Side-chain swaps in a minibinder against a Roadblock/LAMTOR2 domain protein

The target is a Roadblock/LAMTOR2 domain-containing protein from candidate phyla bacteria.

Target sequence: MPDELQEEIRRVAEKIPGCRYASLVGYDGISVAQHIIEAKCDVNAYDAEISSIMLVTKEVKDNLAISEERELIWLTEESFFIIHPVGDDYFVYACLKADGSNPGAARIALNEVKQTFYKIIYRETSGTE

Starting binder sequence: SKTIEETLIEFEERFEESAPYVLEVSIKKMRRKGGEPTEEEIAEELAKAKRKALKRYLKFLRQ

Predicted complex (target, then binder):
């Protein structure tokens, strides 16, 4: 994958207080960029499982004719997952510690970086360039 | 800038790191729909995932 995707995922992960890792993932469950700060797990396994959740929500959205998804937030006892779709084919997410993190700051950072990822990923899909 | 060959090598490495987990998720899905998937069905799902991911990777080569 392009080095600029890897640099951007590193930058957003380092910017988010309490972040364990951040990942840019296709709906096939394969990351295109990821940065790990502190993880006791195999992040590739989490990418695959999170992508299955995102596929289900996409199916439900389509079945119910619901508008485009903006953000999914999954709070567990020890971890917060904040997930932002990037176009139709990707999503970016961060896994944070539940204690000692700032999910509000993470939501802002991810909302900003998804625009950057969108530009990088889709800059050549337009026929009007 | 990277060559096509360098890009394909990176894709293979990334895909190999993720493939076991992607496959496990796919197998669980097939089981939920009913019945144990055959080896042929599993291989087909992995091949399909790899083709889609490769097409995505090749789009990046256009700059």
């Amino acid at each position: 994958m392009p080095d600029e995707l890897q640099e951007e995922i590193r930058r957003v992960a380092e910017k988010i207080p309490g972040c364990r890792y951040a990942s840019l993932v296709g709906y096939d469950g394969i990351s295109v960029a990821q940065h790990i700060i502190e993880a006791k797990c195999d992040v590739n396994a989490y990418d695959a499982e999170i992508s299955s959740i995102m596929l289900v929500t996409k199916e439900v959205k389509d079945n119910l004719a619901i508008s485009e998804e903006r953000e999914l937030i999954w709070l567990t006892e020890e971890s917060f997952f904040i997930i932002h779709p990037v176009g139709d084919d990707y999503f970016v997410y961060a896994c944070l510690k539940a204690d000692g993190s700032n999910p509000g700051a993470a939501r802002i950072a991810l909302n900003e970086v998804k625009q950057t990822f969108y530009k990088i990923i889709y800059r050549e899909t337009s026929g009007t360039e | 800038s990277k060559t096509i060959e360098e890009t394909l090598i990176e894709f293979e490495e990334r895909f190999e790191e993720s493939a076991p987990y992607v496959l496990e998720v796919s197998i669980k899905k097939m089981r939920r729909k009913g019945g144990e998937p055959t080896e042929e069905e599993i291989a087909e799902e992995l091949a399909k995932a790899k083709r889609k991911a490769l097409k995505r990777y090749l789009k990046f080569l256009r700059q």

All structures here are predicted, and each verdict on binding comes from assessing those modelled interfaces rather than from measurement.

Trial 1 makes the swap R56→F in the second helix of the starting binder, our initial template, and is predicted to be harmless. The arginine forms a salt bridge with target D28 and rests against Y90. Phenylalanine gives up the bridge and meets target P2, L5, V32, Y90 and I121 as the binder shifts position. Hydrophobic contact seems to offset the lost charge pair, and the template keeps R56.

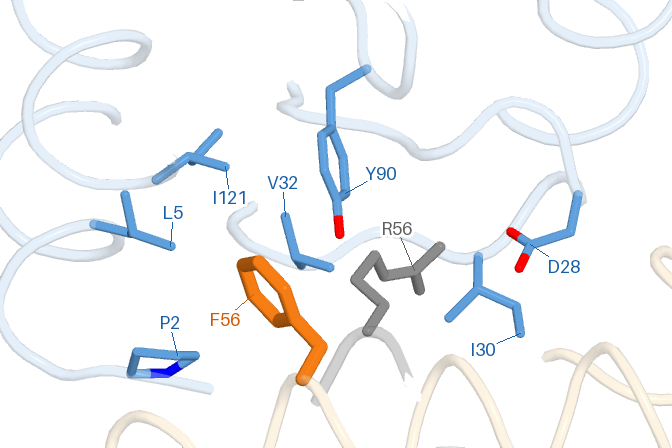
R56→F, with the old side chain in gray, the new one in orange and target residues, including D28, V32 and Y90, in blue. These views use one predicted model apiece and draw its polar contacts as dashes; the text counts only contacts that most of the models share.

Trial 2 tries F60→W, also in the second helix, and the modelled interaction stays about the same. Phenylalanine touches target M1, P2 and I121, while tryptophan leaves M1 and adds L5, V32 and Y90. Covering more of this hydrophobic patch brings no clear gain, so the swap is set aside.

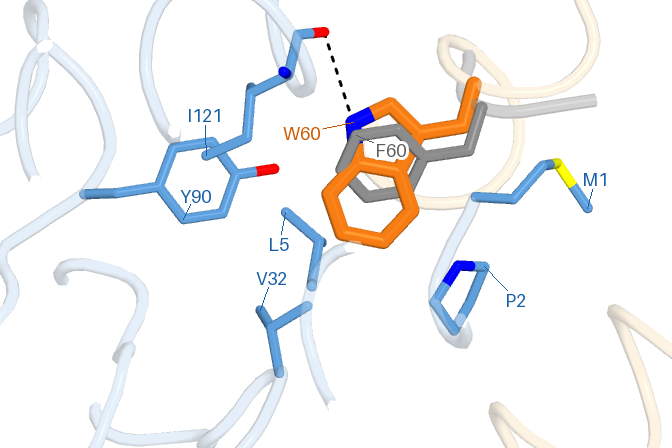
F60→W beside target M1, P2, L5, V32, Y90 and I121.

Trial 3 combines R14→L and F15→Y in the first helix, and the pair underperforms in silico. In the template, R14 only grazes target Q6, S31, V32 and Q34, while F15 lies against target I30. The variant cannot be placed reliably on the target, so there are no new contacts to show which swap is responsible. Neither is kept.

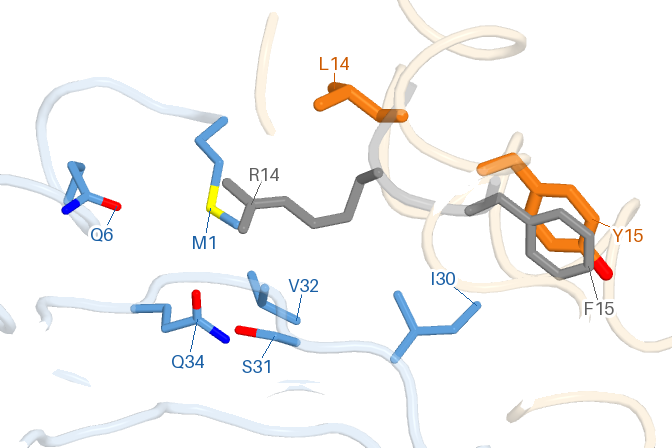
R14→L and F15→Y near target Q6, I30, S31, V32 and Q34.

In trial 4, R62→F at the end of the second helix is predicted to be tolerated. The arginine just brushes target E124, and the ring finds no lasting partner. This position appears too peripheral to matter much, and the template is unchanged.

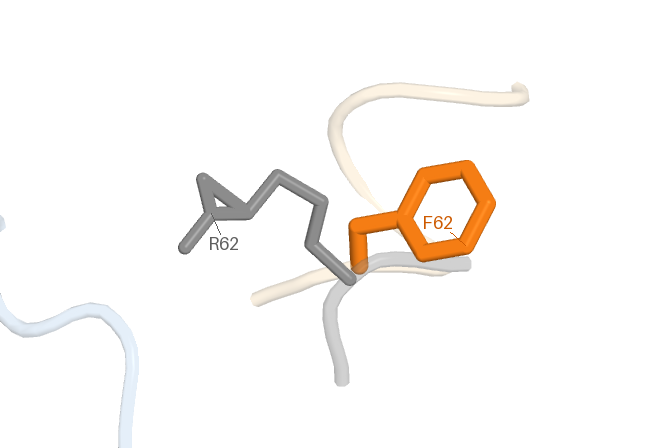
R62→F, with the old binder laid onto the new pose and no target residue near enough to draw.

Trial 5 introduces T7→Y in the first helix, and the predicted effect is positive. Threonine has no stable contact, whereas tyrosine leans on target P2 and hydrogen-bonds to D3. Binder Y57 and L61 also come to rest against P2. The longer side chain probably helps by reaching the start of the target's first helix with both a ring and a polar tip. This variant becomes the template.

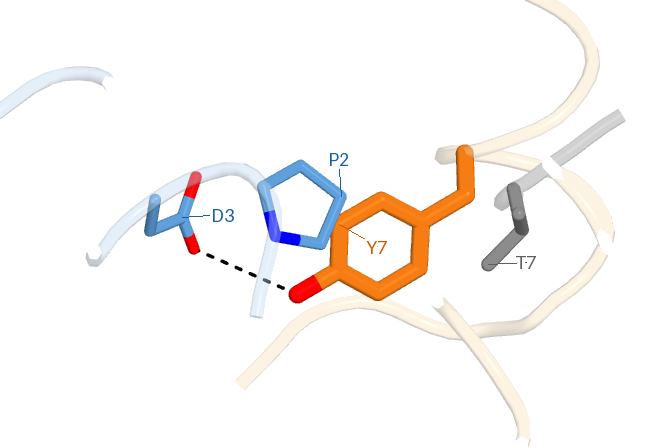
T7→Y next to target P2 and D3.

Trial 6, S18→G in the first helix, has a neutral predicted effect. Both residues merely skim target I30 and N44. Elsewhere, gains such as a salt bridge from binder K59 to target D89 come with losses such as the hydrogen bond from binder Y7 to target D3. These may cancel out, and the swap is not adopted here.

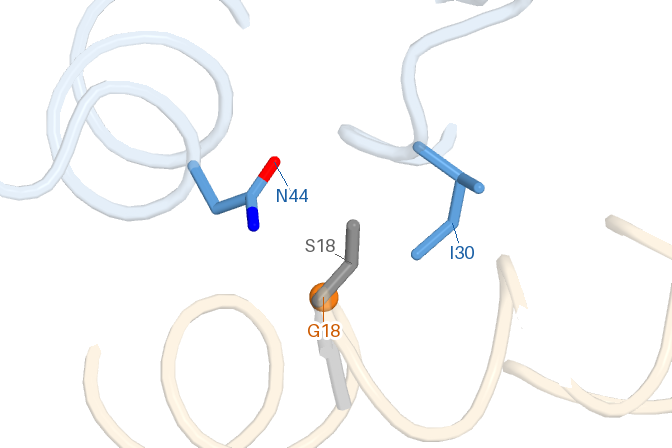
S18→G near target I30 and N44.

Trial 7 tests R62→Q, which is predicted to be harmless. Neither side chain holds a contact with the target, which fits the earlier indifference to phenylalanine here. The template retains R62.

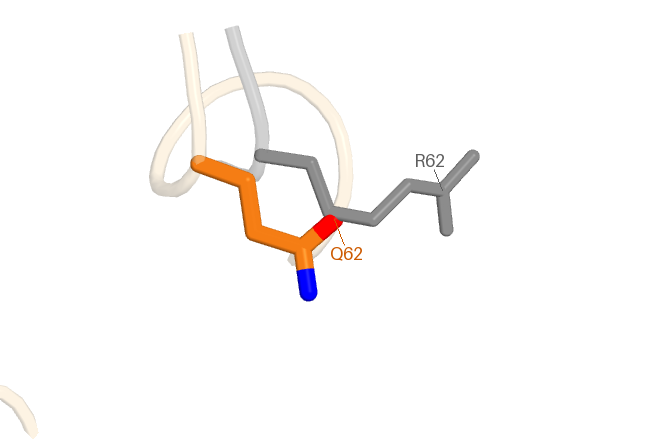
R62→Q, with no target residue close enough to be shown.

With F60→Y in trial 8, the design performs on a par with the template in silico. Here phenylalanine contacts target M1, V32, Y90 and I121. Tyrosine keeps M1 and I121 and hydrogen-bonds to target R123, but binder Y7 loses its hold on target P2 and D3. A new bond in one place may be paid for in another, and the swap is dropped.

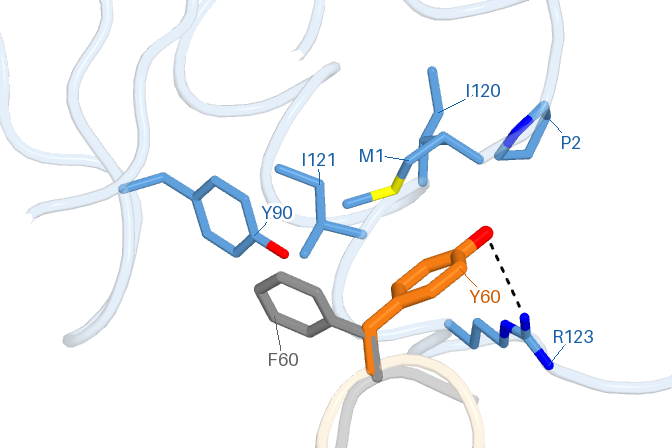
F60→Y, with the old binder laid onto the new pose, among target M1, Y90, I121 and R123.

Trial 9 makes the swap F60→L, and the modelled interaction gets stronger. Leucine retains target V32 and I121 and exchanges M1 and Y90 for L5. Binder R14 moves its hydrogen bond from the backbone of target V32 to S31, while binder S18 and R56 settle against target I30 and G26, respectively. Since neither larger ring helps, a compact aliphatic side chain may let the helix sit better on this patch. L60 joins Y7 in the template.

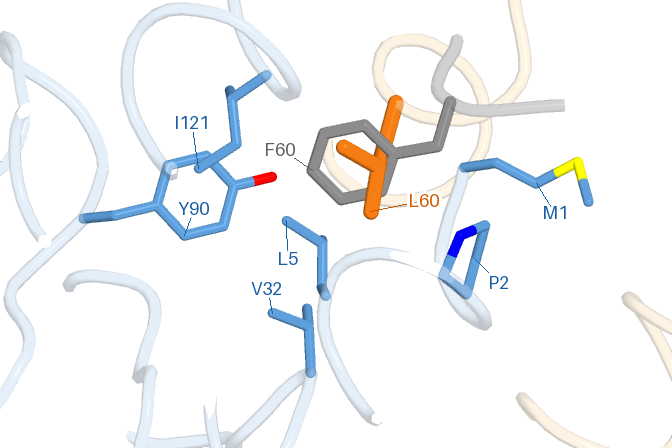
F60→L surrounded by target M1, L5, V32, Y90 and I121.

In trial 10, the neighboring swap K59→H is predicted to be harmful. Lysine makes glancing contact with target D89, histidine has no steady partner, and binder R56 loses touch with target G26. A long, positive side chain may suit the nearby aspartate better than a shorter, mostly neutral one, though so light a contact is only a partial explanation. K59 stays.

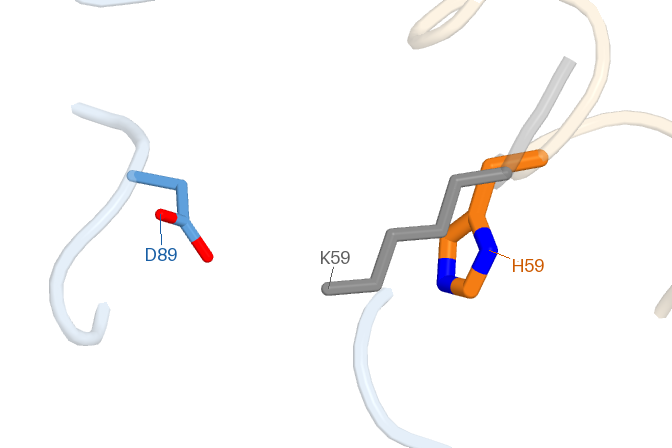
K59→H near target D89.

Trial 11 pairs S18→G with K52→R in the second helix, and the combination outperforms the template in silico. Serine now rests on target I30, which glycine hardly reaches, while lysine and arginine alike only graze target D28. The gains lie nearby: binder V22 meets target I30 and binder A53 meets target D28 and I30, although binder L60 leaves target V32. Both helices may be closing around this target loop. Glycine alone is neutral on an earlier template and R52 is untested alone, so neither can take the credit. Both enter the template.

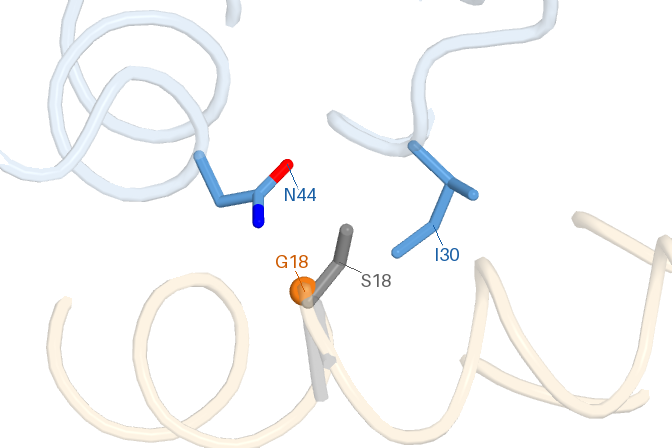
S18→G, one swap of the pair, beside target I30 and N44.

Trial 12 applies Y21→D in the first helix together with R56→P, and the predicted effect is strongly negative. Template Y21 hydrogen-bonds to target D42 and lies across D42, N44 and A45. Binder R56 forms its salt bridge with target D28 and hydrogen-bonds to Y90 and the I30 backbone. No dependable arrangement emerges for the variant. Aspartate could repel D42 and proline could disrupt the second helix, but their effects cannot be separated. Both are discarded.

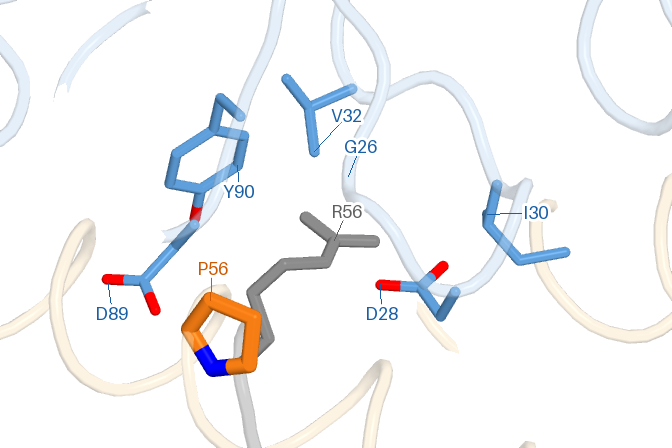
R56→P, one swap of the pair, with target G26, D28, I30 and Y90.

Trial 13 tries Y7→F, and the modelled interaction gets weaker. The ring still meets target P2, but without the hydroxyl it cannot hydrogen-bond to D3. Binder K2, R14 and L60 also lose some packing. Tyrosine's advantage therefore seems to depend on its polar tip, and the template keeps Y7.

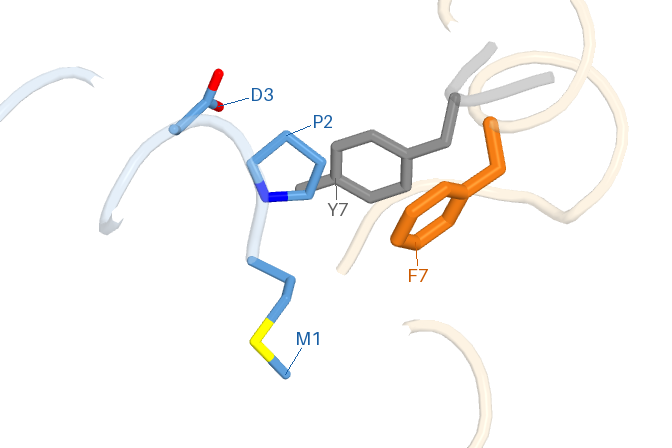
Y7→F alongside target M1, P2 and D3.

In trial 14, Y21→T is predicted to be severely damaging. Threonine still touches target N44 and A45 and hydrogen-bonds to the N44 backbone, but both the packing and the bond with target D42 vanish. Binder A53 also parts from target I30. A short polar side chain apparently cannot replace tyrosine's reach and broad surface, so Y21 remains.

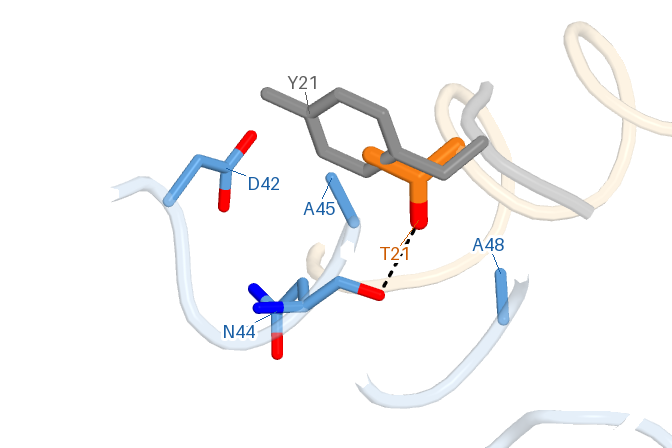
Y21→T with target D42, N44, A45 and A48.

Trial 15 introduces G18→Y, which underperforms in silico by a wide margin. Where glycine scarcely meets the target, tyrosine presses on target I30, S31, N44 and D47 and hydrogen-bonds to S31, Q34, N44 and D47. However, binder K2 loses its salt bridge with target D3, and binder Y7 comes off target P2. The bulky ring may lever the helix away from those partners, so rich local contacts can mislead. The template keeps G18.

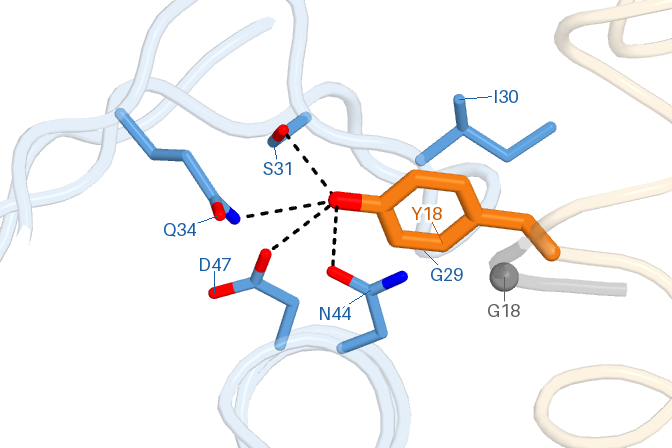
G18→Y amid target I30, S31, Q34, N44 and D47.

Trial 16 combines R56→K with Q63→N at the binder's C-terminus, and the predicted effect is negative. Lysine preserves the salt bridge with target D28 and the bond to the I30 backbone, but loses the G26 contact and the hydrogen bond to Y90. Asparagine trades glutamine's packing against target I121 for a bond to its backbone and contact with M1. Binder A53 also leaves target D28 and I30. Looser packing around that loop is a possible cause, but neither swap is isolated, and both are left out.

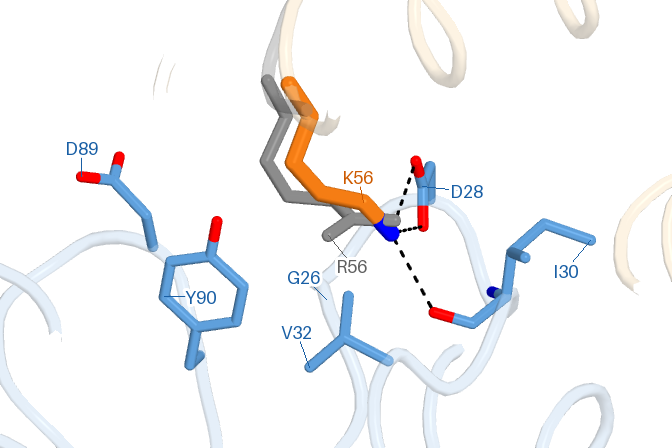
R56→K, one swap of the pair, near target G26, D28, I30 and Y90.

The best design overall is the template from trial 11, which carries T7→Y, S18→G, K52→R and F60→L. It far outperforms the starting binder in silico, and its interface is predicted with confidence.

Final binder sequence: SKTIEEYLIEFEERFEEGAPYVLEVSIKKMRRKGGEPTEEEIAEELAKAKRRALKRYLKLLRQ

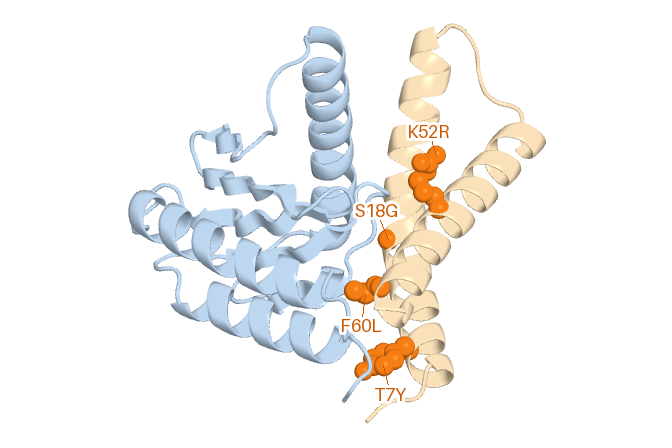
The whole final complex, with the target in pale blue, the binder in pale orange and the side chains that differ from the start as orange spheres.

Against this target, the predictions favor tyrosine at binder positions 7 and 21, where it packs against the surface and hydrogen-bonds to target D3 and D42, respectively. They prefer leucine to an aromatic ring at position 60, facing target L5 and I121. Around target I30, they favor a small residue at binder position 18, with binder F15, V22 and A53 supplying nonpolar contact. Glycine is helpful there in combination with binder R52.

Positive side chains at binder positions 56 and 59 face target D28 and D89 in the best model, although phenylalanine is tolerated at 56 in the starting design. Position 62 accepts both replacements tried. The predictions argue against a bulky ring at 18, a short side chain at 21, removing the hydroxyl at 7 and histidine at 59. They also disfavor the binder pairs L14 with Y15, D21 with P56, and K56 with N63.